Nanobody variants against an ArsR family regulator

The target is a DNA-binding transcriptional regulator of the ArsR family, from Actinomycetes.

Target sequence: MTQHTATRDTAPGAPGPEASGAARCPADGTVPGQDGQDGQEVAELSPAVHAFLKALASPARQRVMLLFARGAELTVGQVAEATGLAQPRASEQLAELRRGGILTSRKDGKTVLHRADKRASAAALAELQAYLQHCC

Starting nanobody, numbered sequentially along the chain: EVQLVESGGGLVQPGGSLTLSCAASGSTSSINLMAWYRQAPGKKRELVAGIFRGGTAYYMDSVKGRFTISRDNAKNSVYLQMNSLRAEDTAVYYCAALSFDSSGPGTFYWGQGTLVTVSS

Every structure here, and every gain or loss in binding, is a computational estimate rather than a measurement.

The complex of the target with the binder bearing p.Ser30Gly is predicted to be looser than with the starting design. Binder Ser30, in CDR1, has no stable contact with the target, so contacts do not explain the result, and the variant cannot be placed reliably. The starting design remains the current lead.

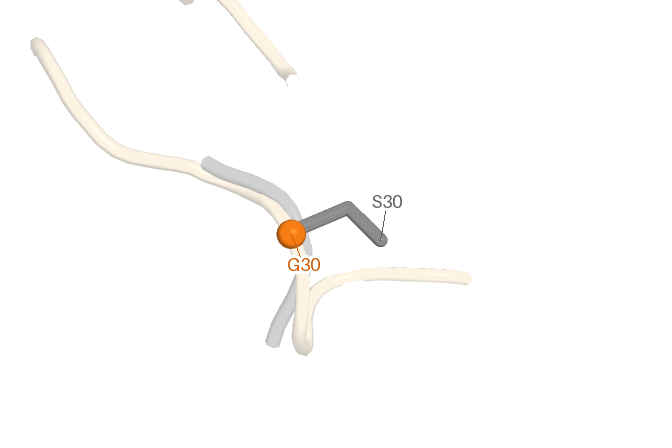
Close-up of p.Ser30Gly on the earlier pose, with the old side chain gray and the new residue orange; target residues, blue in other close-ups, are too distant to appear. Each close-up shows one of several predicted models, with close polar atoms joined by dashes; the text goes by what most predictions agree on, which may be fewer bonds.

p.Gly106Val on this target: a large predicted impairment. In CDR3, the backbone of binder Gly106 hydrogen-bonds to target Gln78 and to the backbone of target Glu73. The valine design has no dependable pose. A branched, nonpolar side chain may fit poorly where the loop runs so close to polar groups.

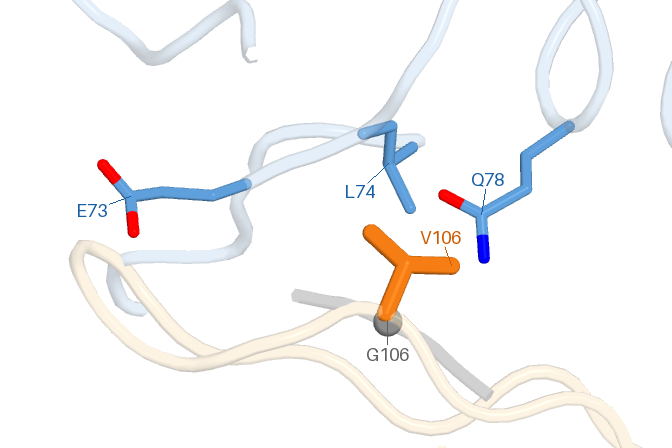
p.Gly106Val overlaid on the earlier pose, beside target Glu73, Leu74 and Gln78.

With p.Phe100Thr/p.Gly106Leu/p.Phe108Arg, the binder is expected to bind far less tightly. In the current lead, Phe100 rests on target Ala72, and Phe108 covers target Gln78, Glu81 and Ala82. This design removes both CDR3 rings and adds nonpolar bulk at 106. Its placement is uncertain, and any of the mutations could be responsible.

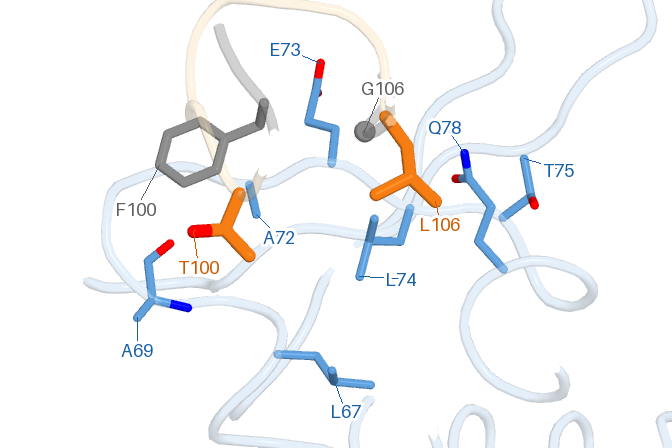
p.Phe100Thr/p.Gly106Leu on the earlier pose, with target residues including Ala72, Glu73, Leu74 and Gln78.

The binder bearing p.Pro105Leu is predicted to form a looser complex than the current lead. Binder Pro105, in CDR3, lies against target Leu113. Leucine could in principle keep that nonpolar contact, but no trustworthy pose emerges, which suggests that hydrophobicity alone is not enough here.

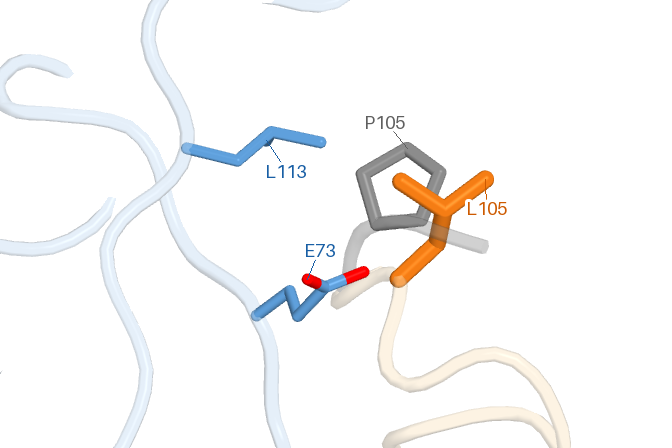
p.Pro105Leu overlaid on the earlier pose, near target Glu73 and Leu113.

For p.Leu33His/p.Tyr58Thr/p.Tyr59Lys, the prediction is a large impairment. Leu33 in CDR1 contacts target Ala82. In CDR2, Tyr58 leans on target Arg63 and hydrogen-bonds to the Ala82 backbone, while Tyr59 has no consistent partner. Threonine is probably too short to do the work of Tyr58, but the pose is unresolved and the effects cannot be separated.

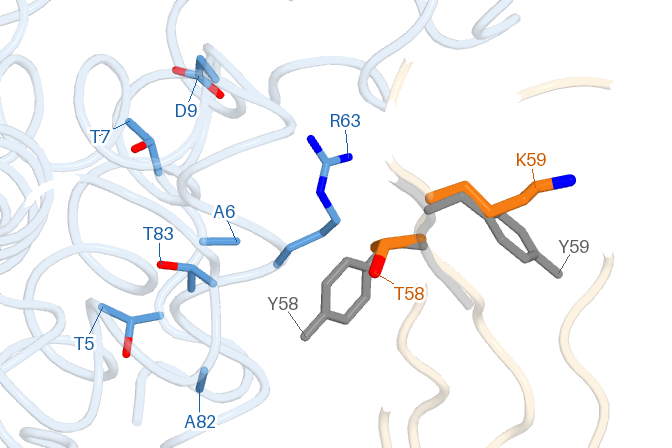
p.Tyr58Thr/p.Tyr59Lys, with target residues including Arg63, Ala82 and Thr83.

With p.Gly104Gln/p.Thr107Leu, binding is expected to be much weaker. In CDR3, Gly104 only grazes target Glu73 and Thr107 makes no lasting contact, so lost contacts explain little. The design has no reliable pose; larger residues may disturb the shape of the loop.

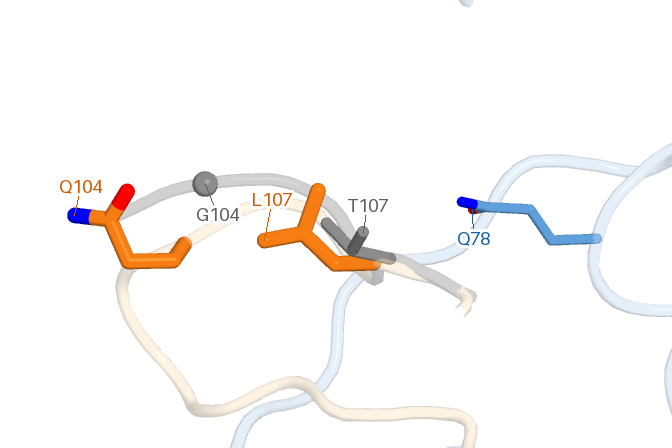
p.Gly104Gln/p.Thr107Leu on the earlier pose, beside target Gln78.

The complex formed with p.Thr56Ser is predicted to be far looser than with the current lead. Binder Thr56, in CDR2, just brushes target Leu66, and serine keeps its hydroxyl while dropping a methyl group. The variant cannot be positioned with confidence, and so faint a contact does not explain so large a loss.

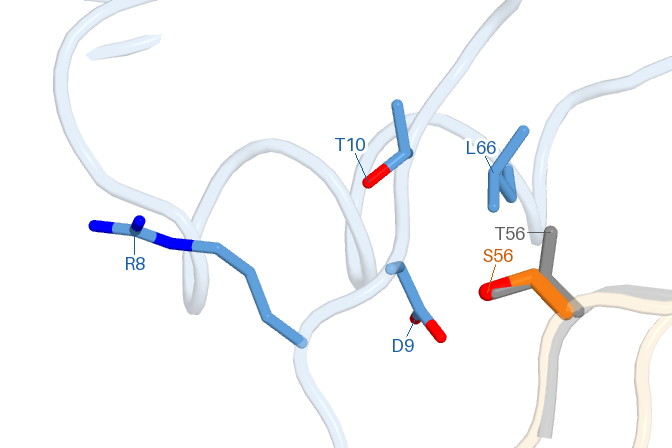
p.Thr56Ser on the earlier pose, with target Arg8, Asp9, Thr10 and Leu66.

p.Pro105Arg on this target: a predicted improvement. Binder Arg105 keeps proline's packing against target Leu113 and adds salt bridges to target Glu73 and Asp108. Binder Gly104 also gains a backbone-to-backbone hydrogen bond with Glu73. Arginine seems to suit the site because its aliphatic stem can pack while its charged tip reaches the acids, which leucine cannot do. That apparently outweighs the nearby positive charge of target Arg106. This design becomes the current lead.

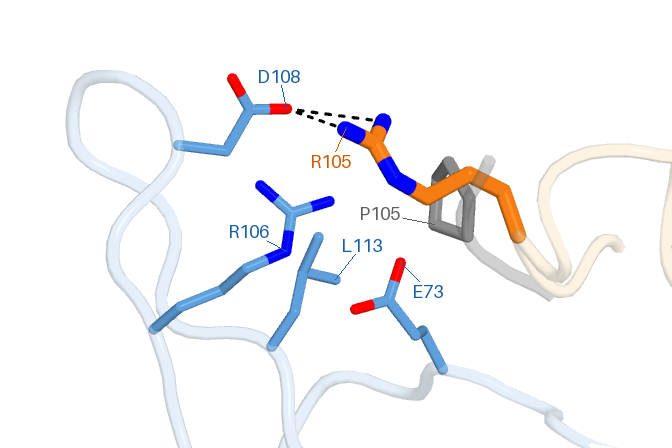
p.Pro105Arg among target Glu73, Arg106, Asp108 and Leu113.

With p.Tyr58Phe, the binder is expected to bind far less tightly. Binder Tyr58 lies against target Arg63 and hydrogen-bonds to the backbone of target Ala82. Without the hydroxyl, the binder shifts and the ring sits on target Ala72 and Leu74 instead, while binder Asn32 loses its bond to the target's Leu67 backbone. The hydroxyl probably helps hold the interface in register.

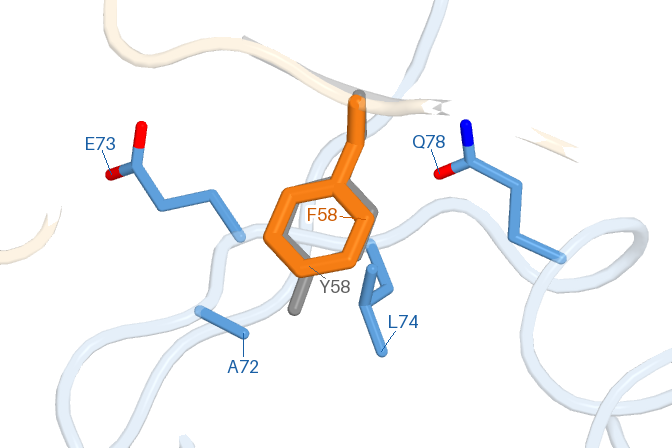
p.Tyr58Phe, with the old binder laid onto the new pose, near target Ala72, Glu73, Leu74 and Gln78.

The binder bearing p.Phe52Trp/p.Thr56Lys/p.Gly106Leu is predicted to form a much looser complex. In the current lead's CDR2, Phe52 packs against target Leu66 and Leu67, and Thr56 against Leu66. A larger ring and a charge may suit that hydrophobic patch poorly, and leucine at 106 may upset the backbone bonds of CDR3. No dependable pose is available, and no single mutation can be blamed.

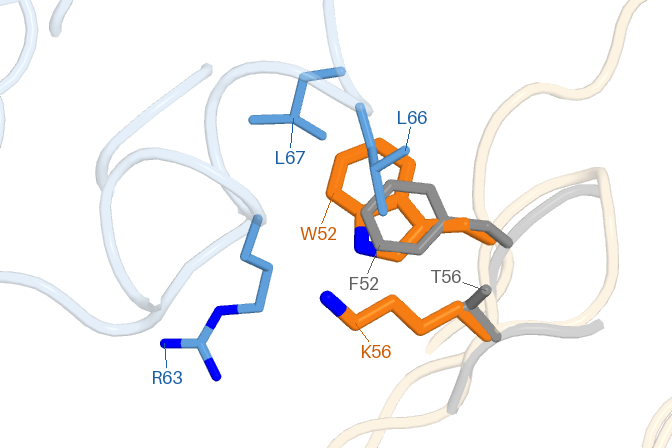
p.Phe52Trp/p.Thr56Lys on the earlier pose, beside target Arg63, Leu66 and Leu67.

For p.Thr56Ala/p.Gly106Asn, the prediction is an improvement. Binder Ala56 retains only a glancing contact with target Leu66. Binder Asn106 keeps the backbone bond to target Gln78 and adds packing against target Ala72 and Leu74, although positions 104 and 106 give up their backbone bonds to target Glu73. Elsewhere, binder Asn32 trades its bonds to the target's Leu66 and Leu67 backbone for one to target Arg70, which also gains a hydrogen bond from the binder's Ser29 backbone and packing from binder Arg53. Position 106 thus appears to accept a compact polar side chain, though this design isolates neither mutation. Both are carried into the current lead.

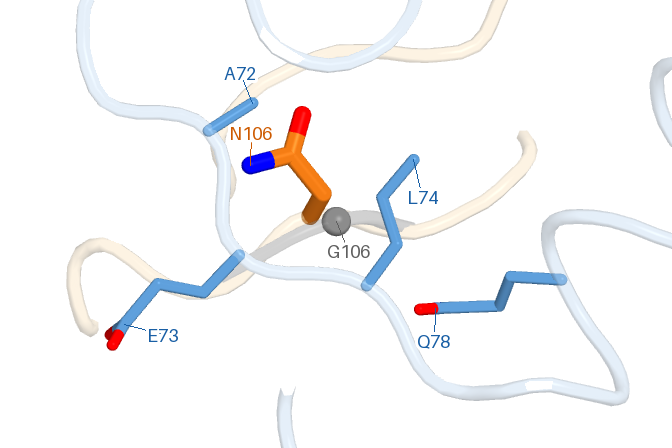
p.Gly106Asn beside target Ala72, Glu73, Leu74 and Gln78.

With p.Asn32Pro/p.Phe52Ile, binding is expected to be far weaker. Proline cannot reproduce the hydrogen bond from binder Asn32 to target Arg70, and isoleucine lacks the ring that covers target Leu66 and Leu67. The binder adopts a different pose, with its Pro32 on target Leu53 and its Ile52 on target Leu56. Either loss might dislodge it from the original site.

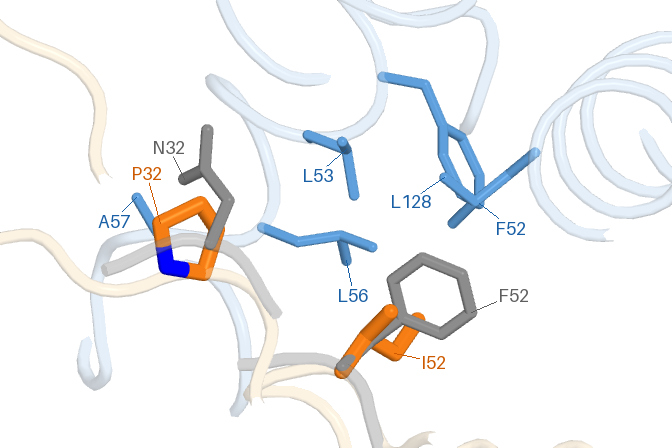
p.Asn32Pro/p.Phe52Ile, with the old binder laid onto the new pose, near target residues including Leu53 and Leu56.

The complex formed with p.Ser29Gln/p.Ser30Gly/p.Ala56Thr is predicted to be tighter than with the current lead. Binder Gln29 keeps serine's backbone hydrogen bond to target Arg70, and Gly30 makes one of its own where Ser30 only skims that residue. The restored Thr56 packs against target Leu66, and binder Asn32 gains a bond to the backbone of target Ala69. Glycine at 30 is unfavorable alone in the starting design, so its effect may depend on CDR1 already engaging Arg70, or the other mutations may outweigh it. This design becomes the current lead.

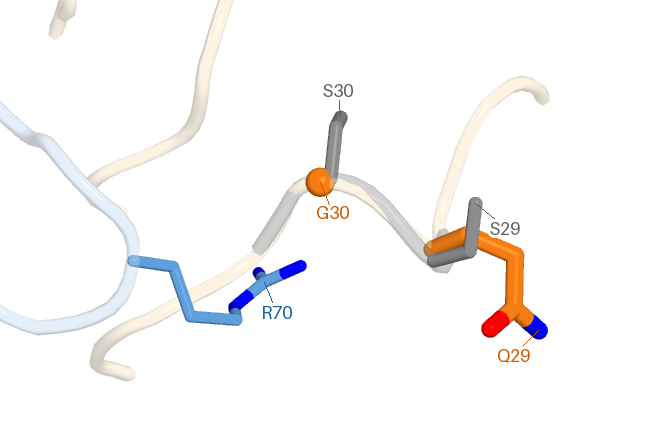
p.Ser29Gln/p.Ser30Gly beside target Arg70.

p.Arg53Ile/p.Arg105Gly on this target: a predicted impairment. In CDR2, Ile53 preserves the packing against target Arg70 and removes a close pairing of positive charges. Binder Gly105, however, loses both the salt bridge to target Asp108 and the contact with target Leu113. Binder Asn106 gains a bond to the target's Glu73 backbone, while Gly30 loses its bond to Arg70. Losing Arg105 is the more plausible cost, given its earlier benefit alone, but the mutations are not separated here.

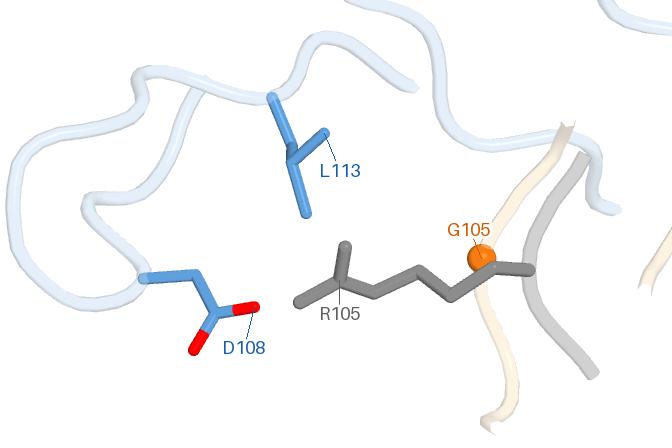
p.Arg105Gly near target Asp108 and Leu113.

With p.Gly30Ala/p.Tyr58Val/p.Phe108Tyr, the binder is expected to bind much less tightly. In the current lead, Gly30 bonds to target Arg70, Tyr58 spans target Arg63 and Ala82, and Phe108 lies on target Gln78, Glu81 and Ala82. The variant has no reliable placement. Losing Tyr58 fits the earlier sensitivity there, although the added methyl at 30 or hydroxyl at 108 could contribute.

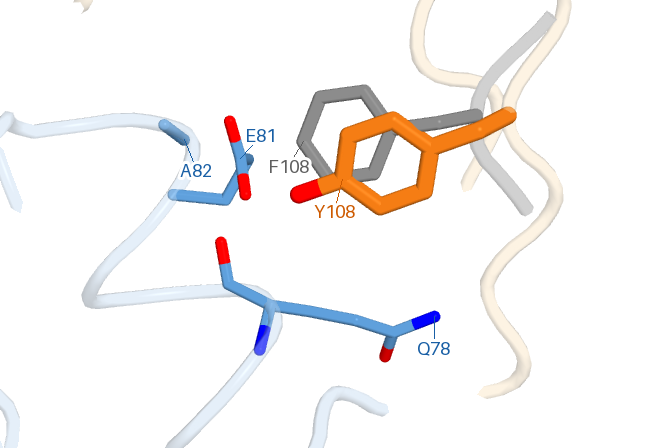
p.Phe108Tyr on the earlier pose, against target Gln78, Glu81 and Ala82.

The binder bearing p.Asn106Gly is predicted to form a far looser complex than the current lead. Glycine keeps the backbone bond to target Gln78 but loses the packing against target Ala72 and Leu74. Binder Gly104 regains its bond to target Glu73. In CDR1, Gly30 and Asn32 release target Arg70, and Asn32 moves from the target's Ala69 backbone to that of Leu66. This reversion isolates the value of Asn106 in this background, and suggests that it also helps seat CDR1.

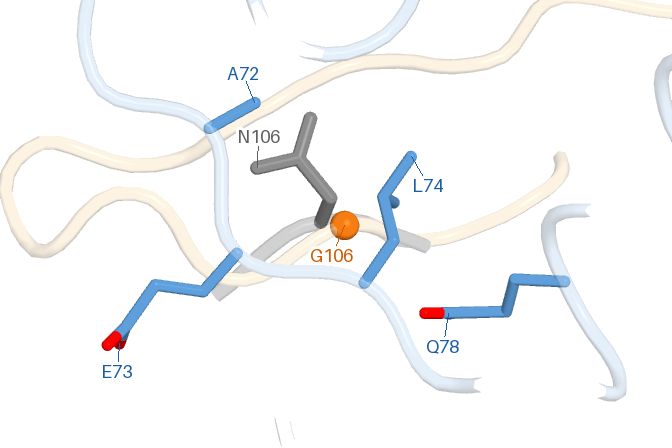
p.Asn106Gly beside target Ala72, Glu73, Leu74 and Gln78.

The best design overall carries p.Ser29Gln/p.Ser30Gly/p.Pro105Arg/p.Gly106Asn. It is predicted to bind far better than the starting design, and its interface is modelled with confidence.

Final sequence: EVQLVESGGGLVQPGGSLTLSCAASGSTQGINLMAWYRQAPGKKRELVAGIFRGGTAYYMDSVKGRFTISRDNAKNSVYLQMNSLRAEDTAVYYCAALSFDSSGRNTFYWGQGTLVTVSS

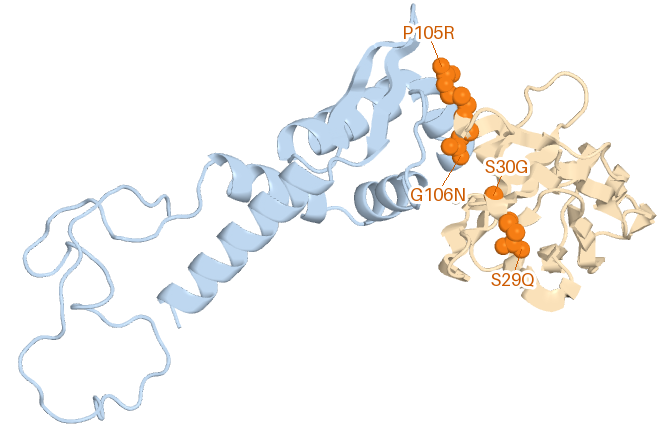
The whole final complex, with the target pale blue, the binder pale orange and the side chains that differ from the start as orange spheres.

The predictions favor a binder that grips the target's loop from Ala69 to Leu74 together with the helices on either side. The clearest preferences are Arg105, long and positive, to reach target Asp108 across Leu113; Asn106, compact and polar, against target Ala72 and Leu74; and Tyr58, with its hydroxyl, between target Arg63 and the Ala82 backbone.

With less direct support, they favor a CDR1 that hydrogen-bonds to target Arg70 through Asn32 and the backbone at 29 and 30. They also favor keeping binder Phe52 on target Leu66 and Leu67, Phe100 on the target loop, and Phe108 on target Gln78, Glu81 and Ala82, although these rings change only alongside other mutations. Threonine suits binder position 56, and alanine appears tolerable alongside Asn106. Binder Tyr37, Leu47, Leu98 and Trp110 add packing but remain untested.

The predictions disfavor valine and probably leucine at binder position 106, a return to glycine there, leucine at 105, serine at 56 and every tested replacement of Tyr58. They also call for caution at lightly contacting positions such as 30, 104 and 107, where sparse contact does not make a mutation safe.